# Substitutions in a nanobody against DNA primase

The target is DNA primase from Eubacteriales: MKSCRLCKEDYDEVKRLLSMERVAEFYGYKVQRGRVCLCPFHKDTHPSMKIYPDGKGFYCWSCGAGGDVVKFVGLLFGLGNREACLKLIDDFSLPIKTEGLTYREKRERQDRQNRYRKLRKFQEEAHSILWEYWKLLCNAAQQYSSPHFDEAMQELSIVEYWLECLKECPEEYYADRKAVRKLGEIERRIAGWDDFA

The starting nanobody, numbered sequentially like the target, is: EVQLQESGGGLVQAGGSLRLSCAASGRTSGINSIGWFRQAPGKEREFVAEITLVLGVTYYADSVKGRFTISRDNAKNTVYLQMNSLKPEDTAVYYCAALLTGSEEFSYWGQGTQVTVSS

The predicted pose of the binder on its target:
Amino acid sequence: MKSCRLCKEDYDEVKRLLSMERVAEFYGYKVQRGRVCLCPFHKDTHPSMKIYPDGKGFYCWSCGAGGDVVKFVGLLFGLGNREACLKLIDDFSLPIKTEGLTYREKRERQDRQNRYRKLRKFQEEAHSILWEYWKLLCNAAQQYSSPHFDEAMQELSIVEYWLECLKECPEEYYADRKAVRKLGEIERRIAGWDDFA
Amino acid sequence: EVQLQESGGGLVQAGGSLRLSCAASGRTSGINSIGWFRQAPGKEREFVAEITLVLGVTYYADSVKGRFTISRDNAKNTVYLQMNSLKPEDTAVYYCAALLTGSEEFSYWGQGTQVTVSS
């Protein structure tokens, strides 16, 4: 059995092992006399967030934020419950088995996200170049007297093929150095479309 | 008639960083891509990285992925190779090269700049 996901029992154990006071102070929010602290969820110049004992959580009477230690960390760091729970286990070194991301795994995840953003940007830009060329070729193909008629007859099906490749297999297109170099040639061809030949 | 001038090479300790520059002059409007290659003593010249100048798409040899970053400054007609986490195996003469529009091979080469990584 290899499913060691966070279950209800793991959440309950985190809440049992960590007091709201300990968590708030760990993240830099001093719990003052009377079990109050400055609220981190709105601009607060007076302590307005109550810290309840025995794992019962927090509540800010000024902005209405409240919940348990997991919710607190989730609001602080913009995390969902699972990620906030995992953060607490990691930051406090709790004896709870998890499938956590190592530093290397966090780095690899960020690298995948960066590659996806680059691929998406490439896809949009390449489409713009190919689509503009396609429109110019289509217009030239309608007129035997166009100085671009022969080019249109030769290139239309190839450009349509590249547009389909960009749609269906953009990663393979992006990795194909010759195909990407051809996009640069096409963009220059578009820029010189009306130059005297 | 494209002229390429490399700079930024030198001696660095293992784990260190260097930034190479390739300044292009002449008929630079015909350049489609700039690449970096390297040649260690007794070895064949090998591909390191390439950047396309229109779309800025980058390619890397497997041996340098994650450590080297190629970039460009269009205003200066200059391409950079940021080399981080350098290893003694990276010791080589580094060349920049230009691929012209319509060409399948890099045809203009710089003189090269020496990079030496000491242990």

All structures and binding outcomes here are computed predictions, and none is an experimental measurement.

## Val57 to Phe

Problem: What happens when Val57, in the binder's CDR2 loop, becomes Phe?

Solution: The variant is predicted to bind worse than the starting design, which remains the incumbent, the best design so far. Val57 nestles against target Phe122, Tyr174 and Val180, whereas the Phe variant cannot be placed reliably. The ring may be too large for this hydrophobic patch.

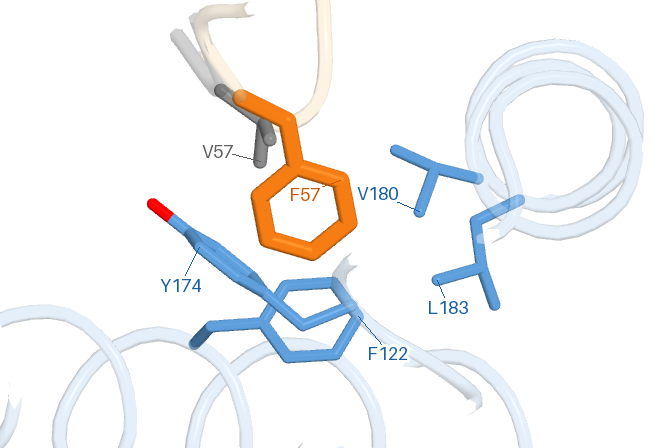
Val57 to Phe, overlaid on the earlier pose, with the old side chain gray, the new one orange, and target Phe122, Tyr174, Val180 and Leu183 blue. Throughout, dashed lines are the polar contacts of just the one model drawn; the text counts only contacts that most of the models share.

## Tyr59 to Leu

Problem: How does the binder fare with Leu in place of Tyr59 in CDR2?

Solution: It is predicted to bind worse, so Tyr stays. Tyr59 hydrogen-bonds to the backbone of target Tyr174 and lies against Ala175, Arg177 and Val180. The variant has no dependable pose, but Leu lacks both the hydroxyl and the flat ring, and either loss could matter.

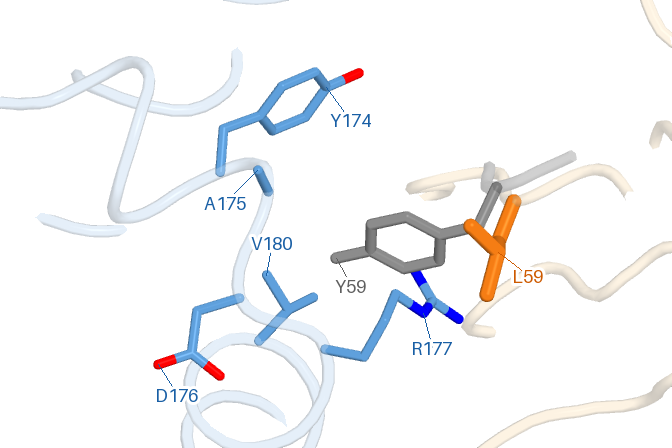
Tyr59 to Leu, with target Tyr174, Ala175, Asp176, Arg177 and Val180.

## Val57 to Met

Problem: What does changing the binder's Val57 to Met, a flexible hydrophobic residue, do?

Solution: Predicted binding is worse, and Val57 is kept. Its contacts with target Phe122, Tyr174 and Val180 give way to an uncertain placement. Since Met and Phe are both larger than Val, the site may have room only for a compact side chain.

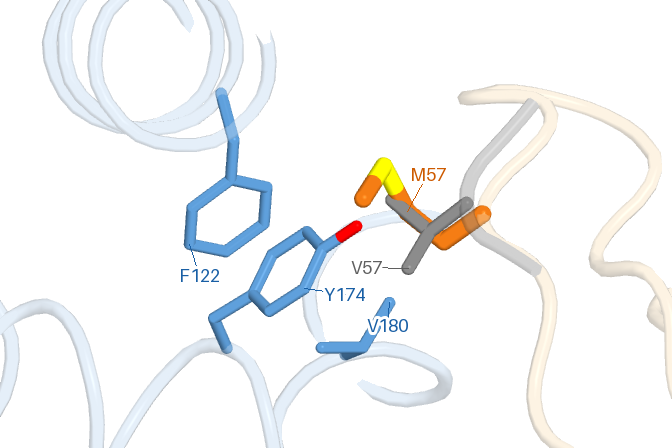
Val57 to Met, beside target Phe122, Tyr174 and Val180.

## Tyr59 to Asp

Problem: The binder's Tyr59 lies beside target Arg177. What follows from changing it to Asp?

Solution: This variant is predicted to bind worse and is set aside. An acid could in principle pair with the arginine, but no trustworthy pose emerges. Asp is probably too short to replace the ring's packing or reach the backbone of target Tyr174.

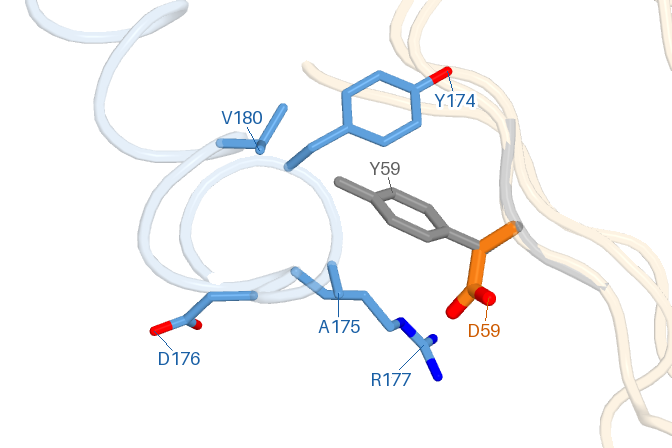
Tyr59 to Asp, overlaid on the earlier pose, with target Tyr174 through Arg177 and Val180.

## Val54 to Thr

Problem: What is the effect of Val54 to Thr, a substitution of similar size in the binder's CDR2?

Solution: The variant is predicted to bind better and becomes the incumbent. Val54 rests against target Gly184 and Glu187. Thr keeps the Gly184 contact, touches Leu183 and hydrogen-bonds to Glu187. Exchanging a methyl for a hydroxyl plausibly gives that carboxylate a more suitable neighbor.

Nearby adjustments may contribute too. The binder's Thr52 now touches target Val180, and its Leu55 trades target Leu183 for Ala126.

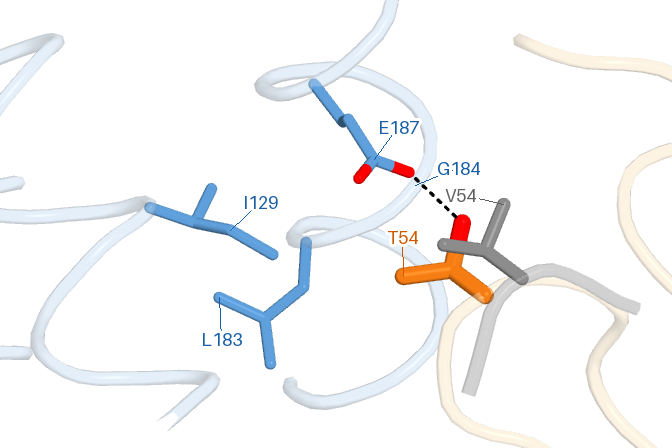
Val54 to Thr, with the old binder overlaid on the new pose, near target Ile129, Leu183, Gly184 and Glu187.

## Phe106 to Leu

Problem: How does the incumbent respond when Phe106 in CDR3 becomes Leu?

Solution: Predicted binding is about the same, and the incumbent keeps Phe. The ring only grazes target Arg181, and Leu makes no lasting contact with the target, so there seems little to lose at this position.

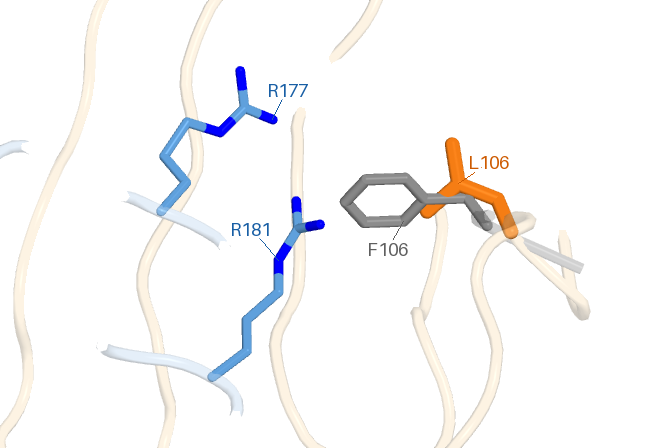
Phe106 to Leu, with target Arg177 and Arg181.

## Leu99 to Tyr

Problem: What comes of changing Leu99 to Tyr in the binder's CDR3?

Solution: The variant is predicted to bind worse, so Leu stays. Both side chains lie against target Arg181, and the differences appear in CDR2. The binder's Thr52 loses target Val180, while its Leu55 loses Phe122 and Ala126 and regains Leu183. The larger ring may shift the binder enough to disturb packing in another loop.

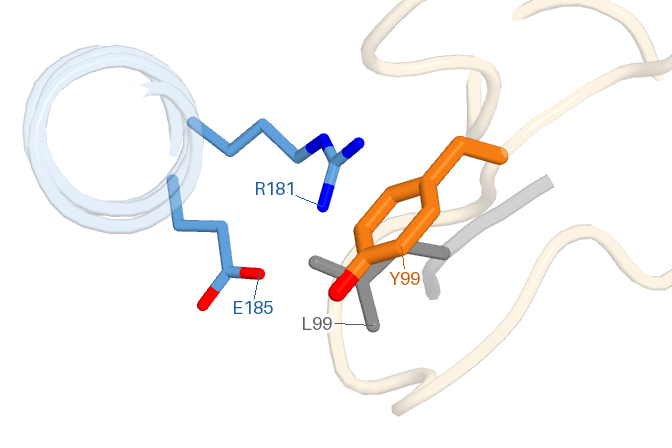
Leu99 to Tyr, beside target Arg181 and Glu185.

## Gly102 to Ile

Problem: The binder's Gly102, in CDR3, has no side chain. What if it becomes Ile?

Solution: Worse binding is predicted, and Gly is retained. Its backbone hydrogen-bonds to target Glu185, whereas Ile holds no consistent contact with the target. A bulky, branched residue may prevent the backbone shape that this bond needs.

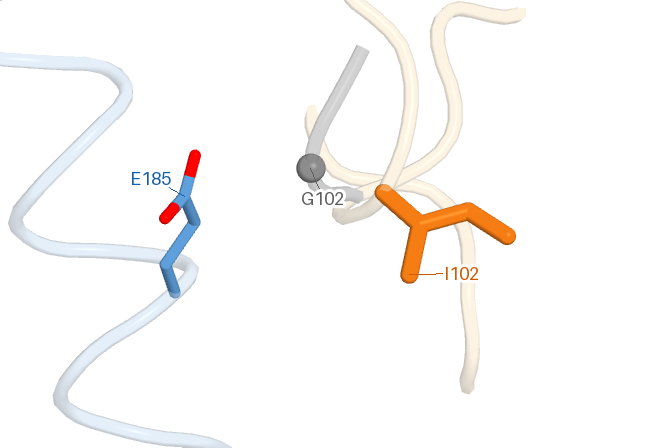
Gly102 to Ile, with target Glu185.

## Tyr59 to Ile

Problem: How does the binder fare when Tyr59 becomes Ile, a branched hydrophobic residue?

Solution: It is predicted to bind far worse, and the incumbent stands. Tyr59 there bonds to the backbone of target Tyr174 and touches Ala175 and Arg177. With Ile the complex cannot be modelled with confidence, which suggests that hydrophobic character alone is not enough.

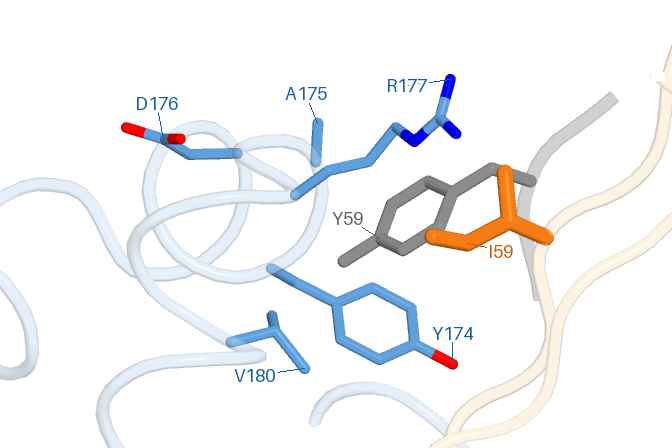
Tyr59 to Ile, near target Tyr174 through Arg177 and Val180.

## Tyr59 to Gln

Problem: Gln can donate a hydrogen bond. What happens when it replaces the binder's Tyr59?

Solution: Predicted binding is far worse, so Tyr remains. No reliable pose shows whether the amide reaches the backbone of target Tyr174. A likely reading is that a flexible donor cannot replace a rigid ring that positions its hydroxyl while covering target Ala175 and Arg177.

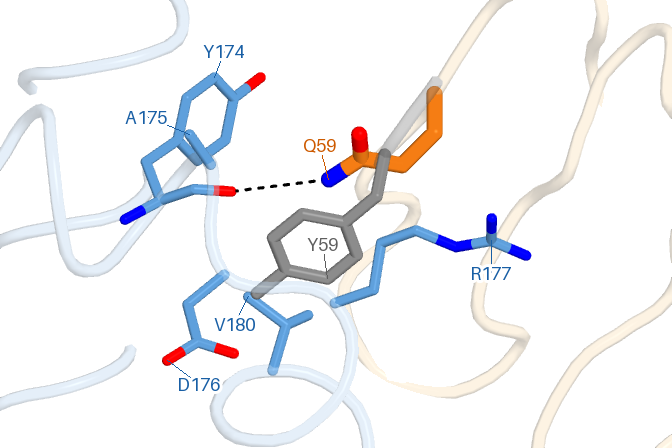
Tyr59 to Gln, with target Tyr174 through Arg177 and Val180.

## Tyr59 to Leu, alongside Thr54

Problem: What does Tyr59 to Leu do now that the binder carries Thr54?

Solution: Against this incumbent, the variant is predicted to bind far worse and is dropped. Its placement is again uncertain. Thr54 apparently cannot compensate for removing the tyrosine, with its bond to target Tyr174 and its packing against Ala175 and Arg177.

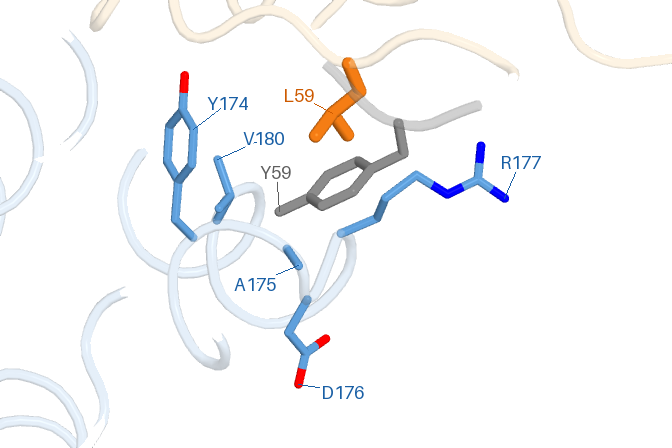
Tyr59 to Leu, beside target Tyr174 through Arg177 and Val180.

## Thr101 to Asp

Problem: Thr101 in the binder's CDR3 sits near both an acidic and a basic target residue. What results when it becomes Asp?

Solution: The variant is predicted to bind far better and takes over as the incumbent. Thr101 touches target Glu185 and Arg188 and hydrogen-bonds to the latter. Asp still touches both and forms a salt bridge with Arg188, while Asn32 in the binder's CDR1 gains packing against target Arg181.

The new negative charge also lies close to that of target Glu185. The attraction to the arginine appears to outweigh this repulsion, so a nearby like charge need not rule out a substitution.

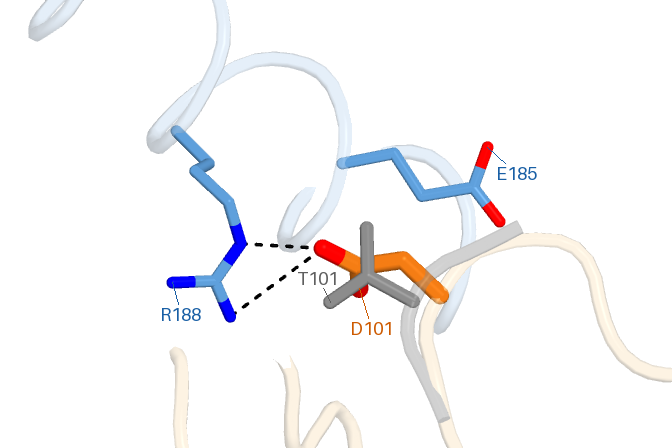
Thr101 to Asp, with target Glu185 and Arg188.

## Thr52 to Lys

Problem: How does changing Thr52 to Lys in CDR2 affect the binder?

Solution: It is predicted to bind worse, and the substitution is not kept. Thr52 touches target Val180, and Lys adds Arg181, but the binder's Glu50 loses its salt bridge to that arginine. The added positive charge may repel the arginine or compete with it for Glu50, costing more than the extra packing returns.

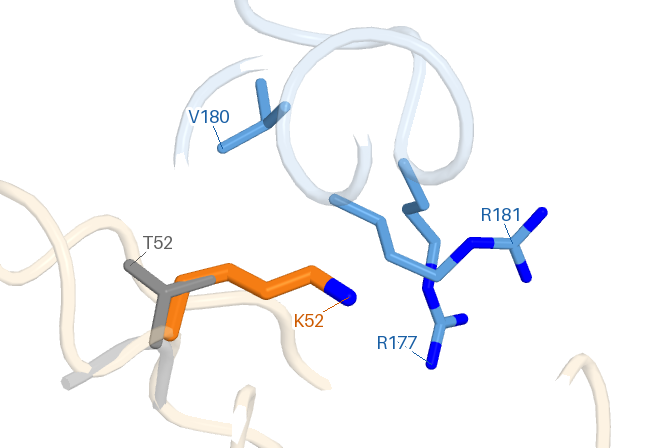
Thr52 to Lys, with the old binder overlaid on the new pose, near target Arg177, Val180 and Arg181.

## Glu50 to Leu

Problem: What follows when Glu50, in the binder's CDR2, becomes Leu?

Solution: Far worse binding is predicted, so Glu stays. Glu50 forms salt bridges with both target Arg177 and Arg181, and the Leu variant finds no convincing pose. An uncharged side chain presumably leaves two neighboring positive charges without their shared partner.

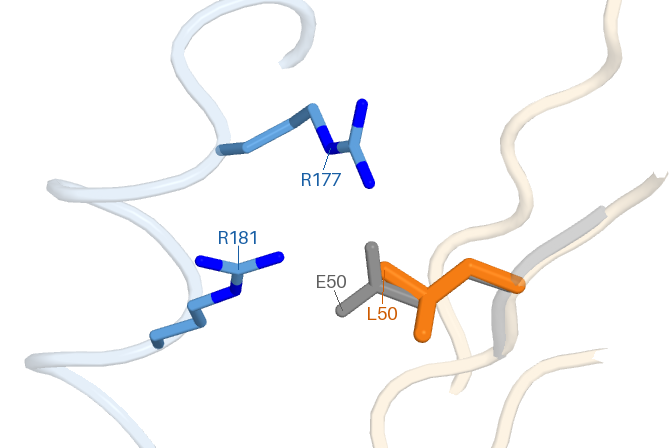
Glu50 to Leu, overlaid on the earlier pose, with target Arg177 and Arg181.

## Thr54 to Met

Problem: What is the effect of lengthening the binder's Thr54 to Met?

Solution: The variant is predicted to bind worse, and Thr is retained. Met touches target Gly184, Glu187 and Arg188 but lacks the hydrogen bond from Thr to Glu187. The binder's Thr52 also loses target Val180, and its Leu55 gives up Phe122 and Glu125 while gaining Leu183. As with the Val comparison, a small hydrogen-bond donor seems to suit this spot better than a hydrophobic residue.

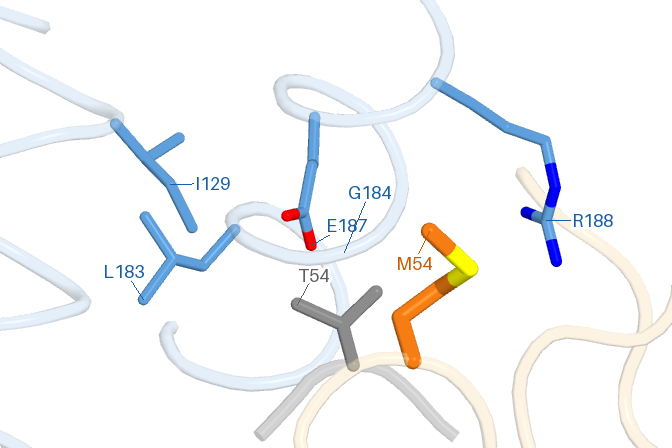
Thr54 to Met, with target Ile129, Leu183, Gly184, Glu187 and Arg188.

## Thr52 to Ile

Problem: What happens when the binder's Thr52 becomes Ile?

Solution: This variant is predicted to bind better and becomes the incumbent. Where Thr touches only target Val180, Ile also reaches Arg177 and Arg181, and the binder's Glu50 keeps both salt bridges. Arginine has a hydrocarbon stretch below its charged tip, and Ile probably uses that surface without the charge conflict that Lys may bring.

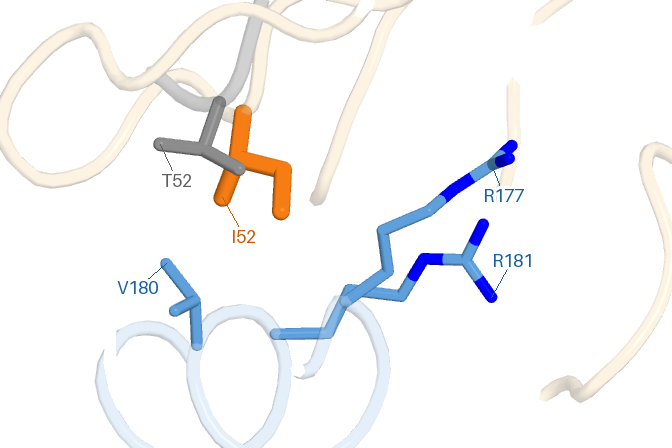
Thr52 to Ile, beside target Arg177, Val180 and Arg181.

## The design with Thr52 to Ile, Val54 to Thr and Thr101 to Asp

The best design overall carries these three substitutions and is predicted to bind far better than the start, with a confidently modelled interface.

Its sequence is: EVQLQESGGGLVQAGGSLRLSCAASGRTSGINSIGWFRQAPGKEREFVAEIILTLGVTYYADSVKGRFTISRDNAKNTVYLQMNSLKPEDTAVYYCAALLDGSEEFSYWGQGTQVTVSS

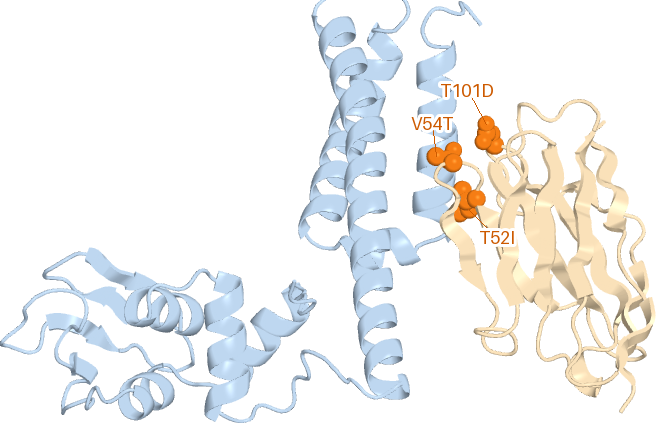
The final complex, with the target pale blue, the binder pale orange, and the substituted Ile52, Thr54 and Asp101 side chains as orange spheres.

## What this target wants from a binder

The predictions favor acidic partners for the target's arginines: binder Glu50 for Arg177 and Arg181, and binder Asp101 for Arg188. They also favor uncharged packing around the first pair, supplied by the binder's Ile52, Leu99 and framework Phe47.

In the binder's CDR2, the preferred residues are a small hydrogen-bond donor at 54 facing target Glu187, a compact hydrophobic residue at 57, and Tyr at 59, which outperforms every replacement tried. The binder's Leu55 covers target Phe122, Glu125, Ala126 and Ile129, and its Asn32 bonds to the backbone of target Arg181, although these two positions, like Phe47, are untested. In CDR3, Gly102 is favored, probably for its backbone bond to target Glu185.

The predictions argue against removing the binder's acid at 50, placing a positive charge at 52, replacing Tyr59, or adding bulk at 54, 57, 99 or 102. Extra packing appears to help when the existing salt bridges and hydrogen bonds survive it.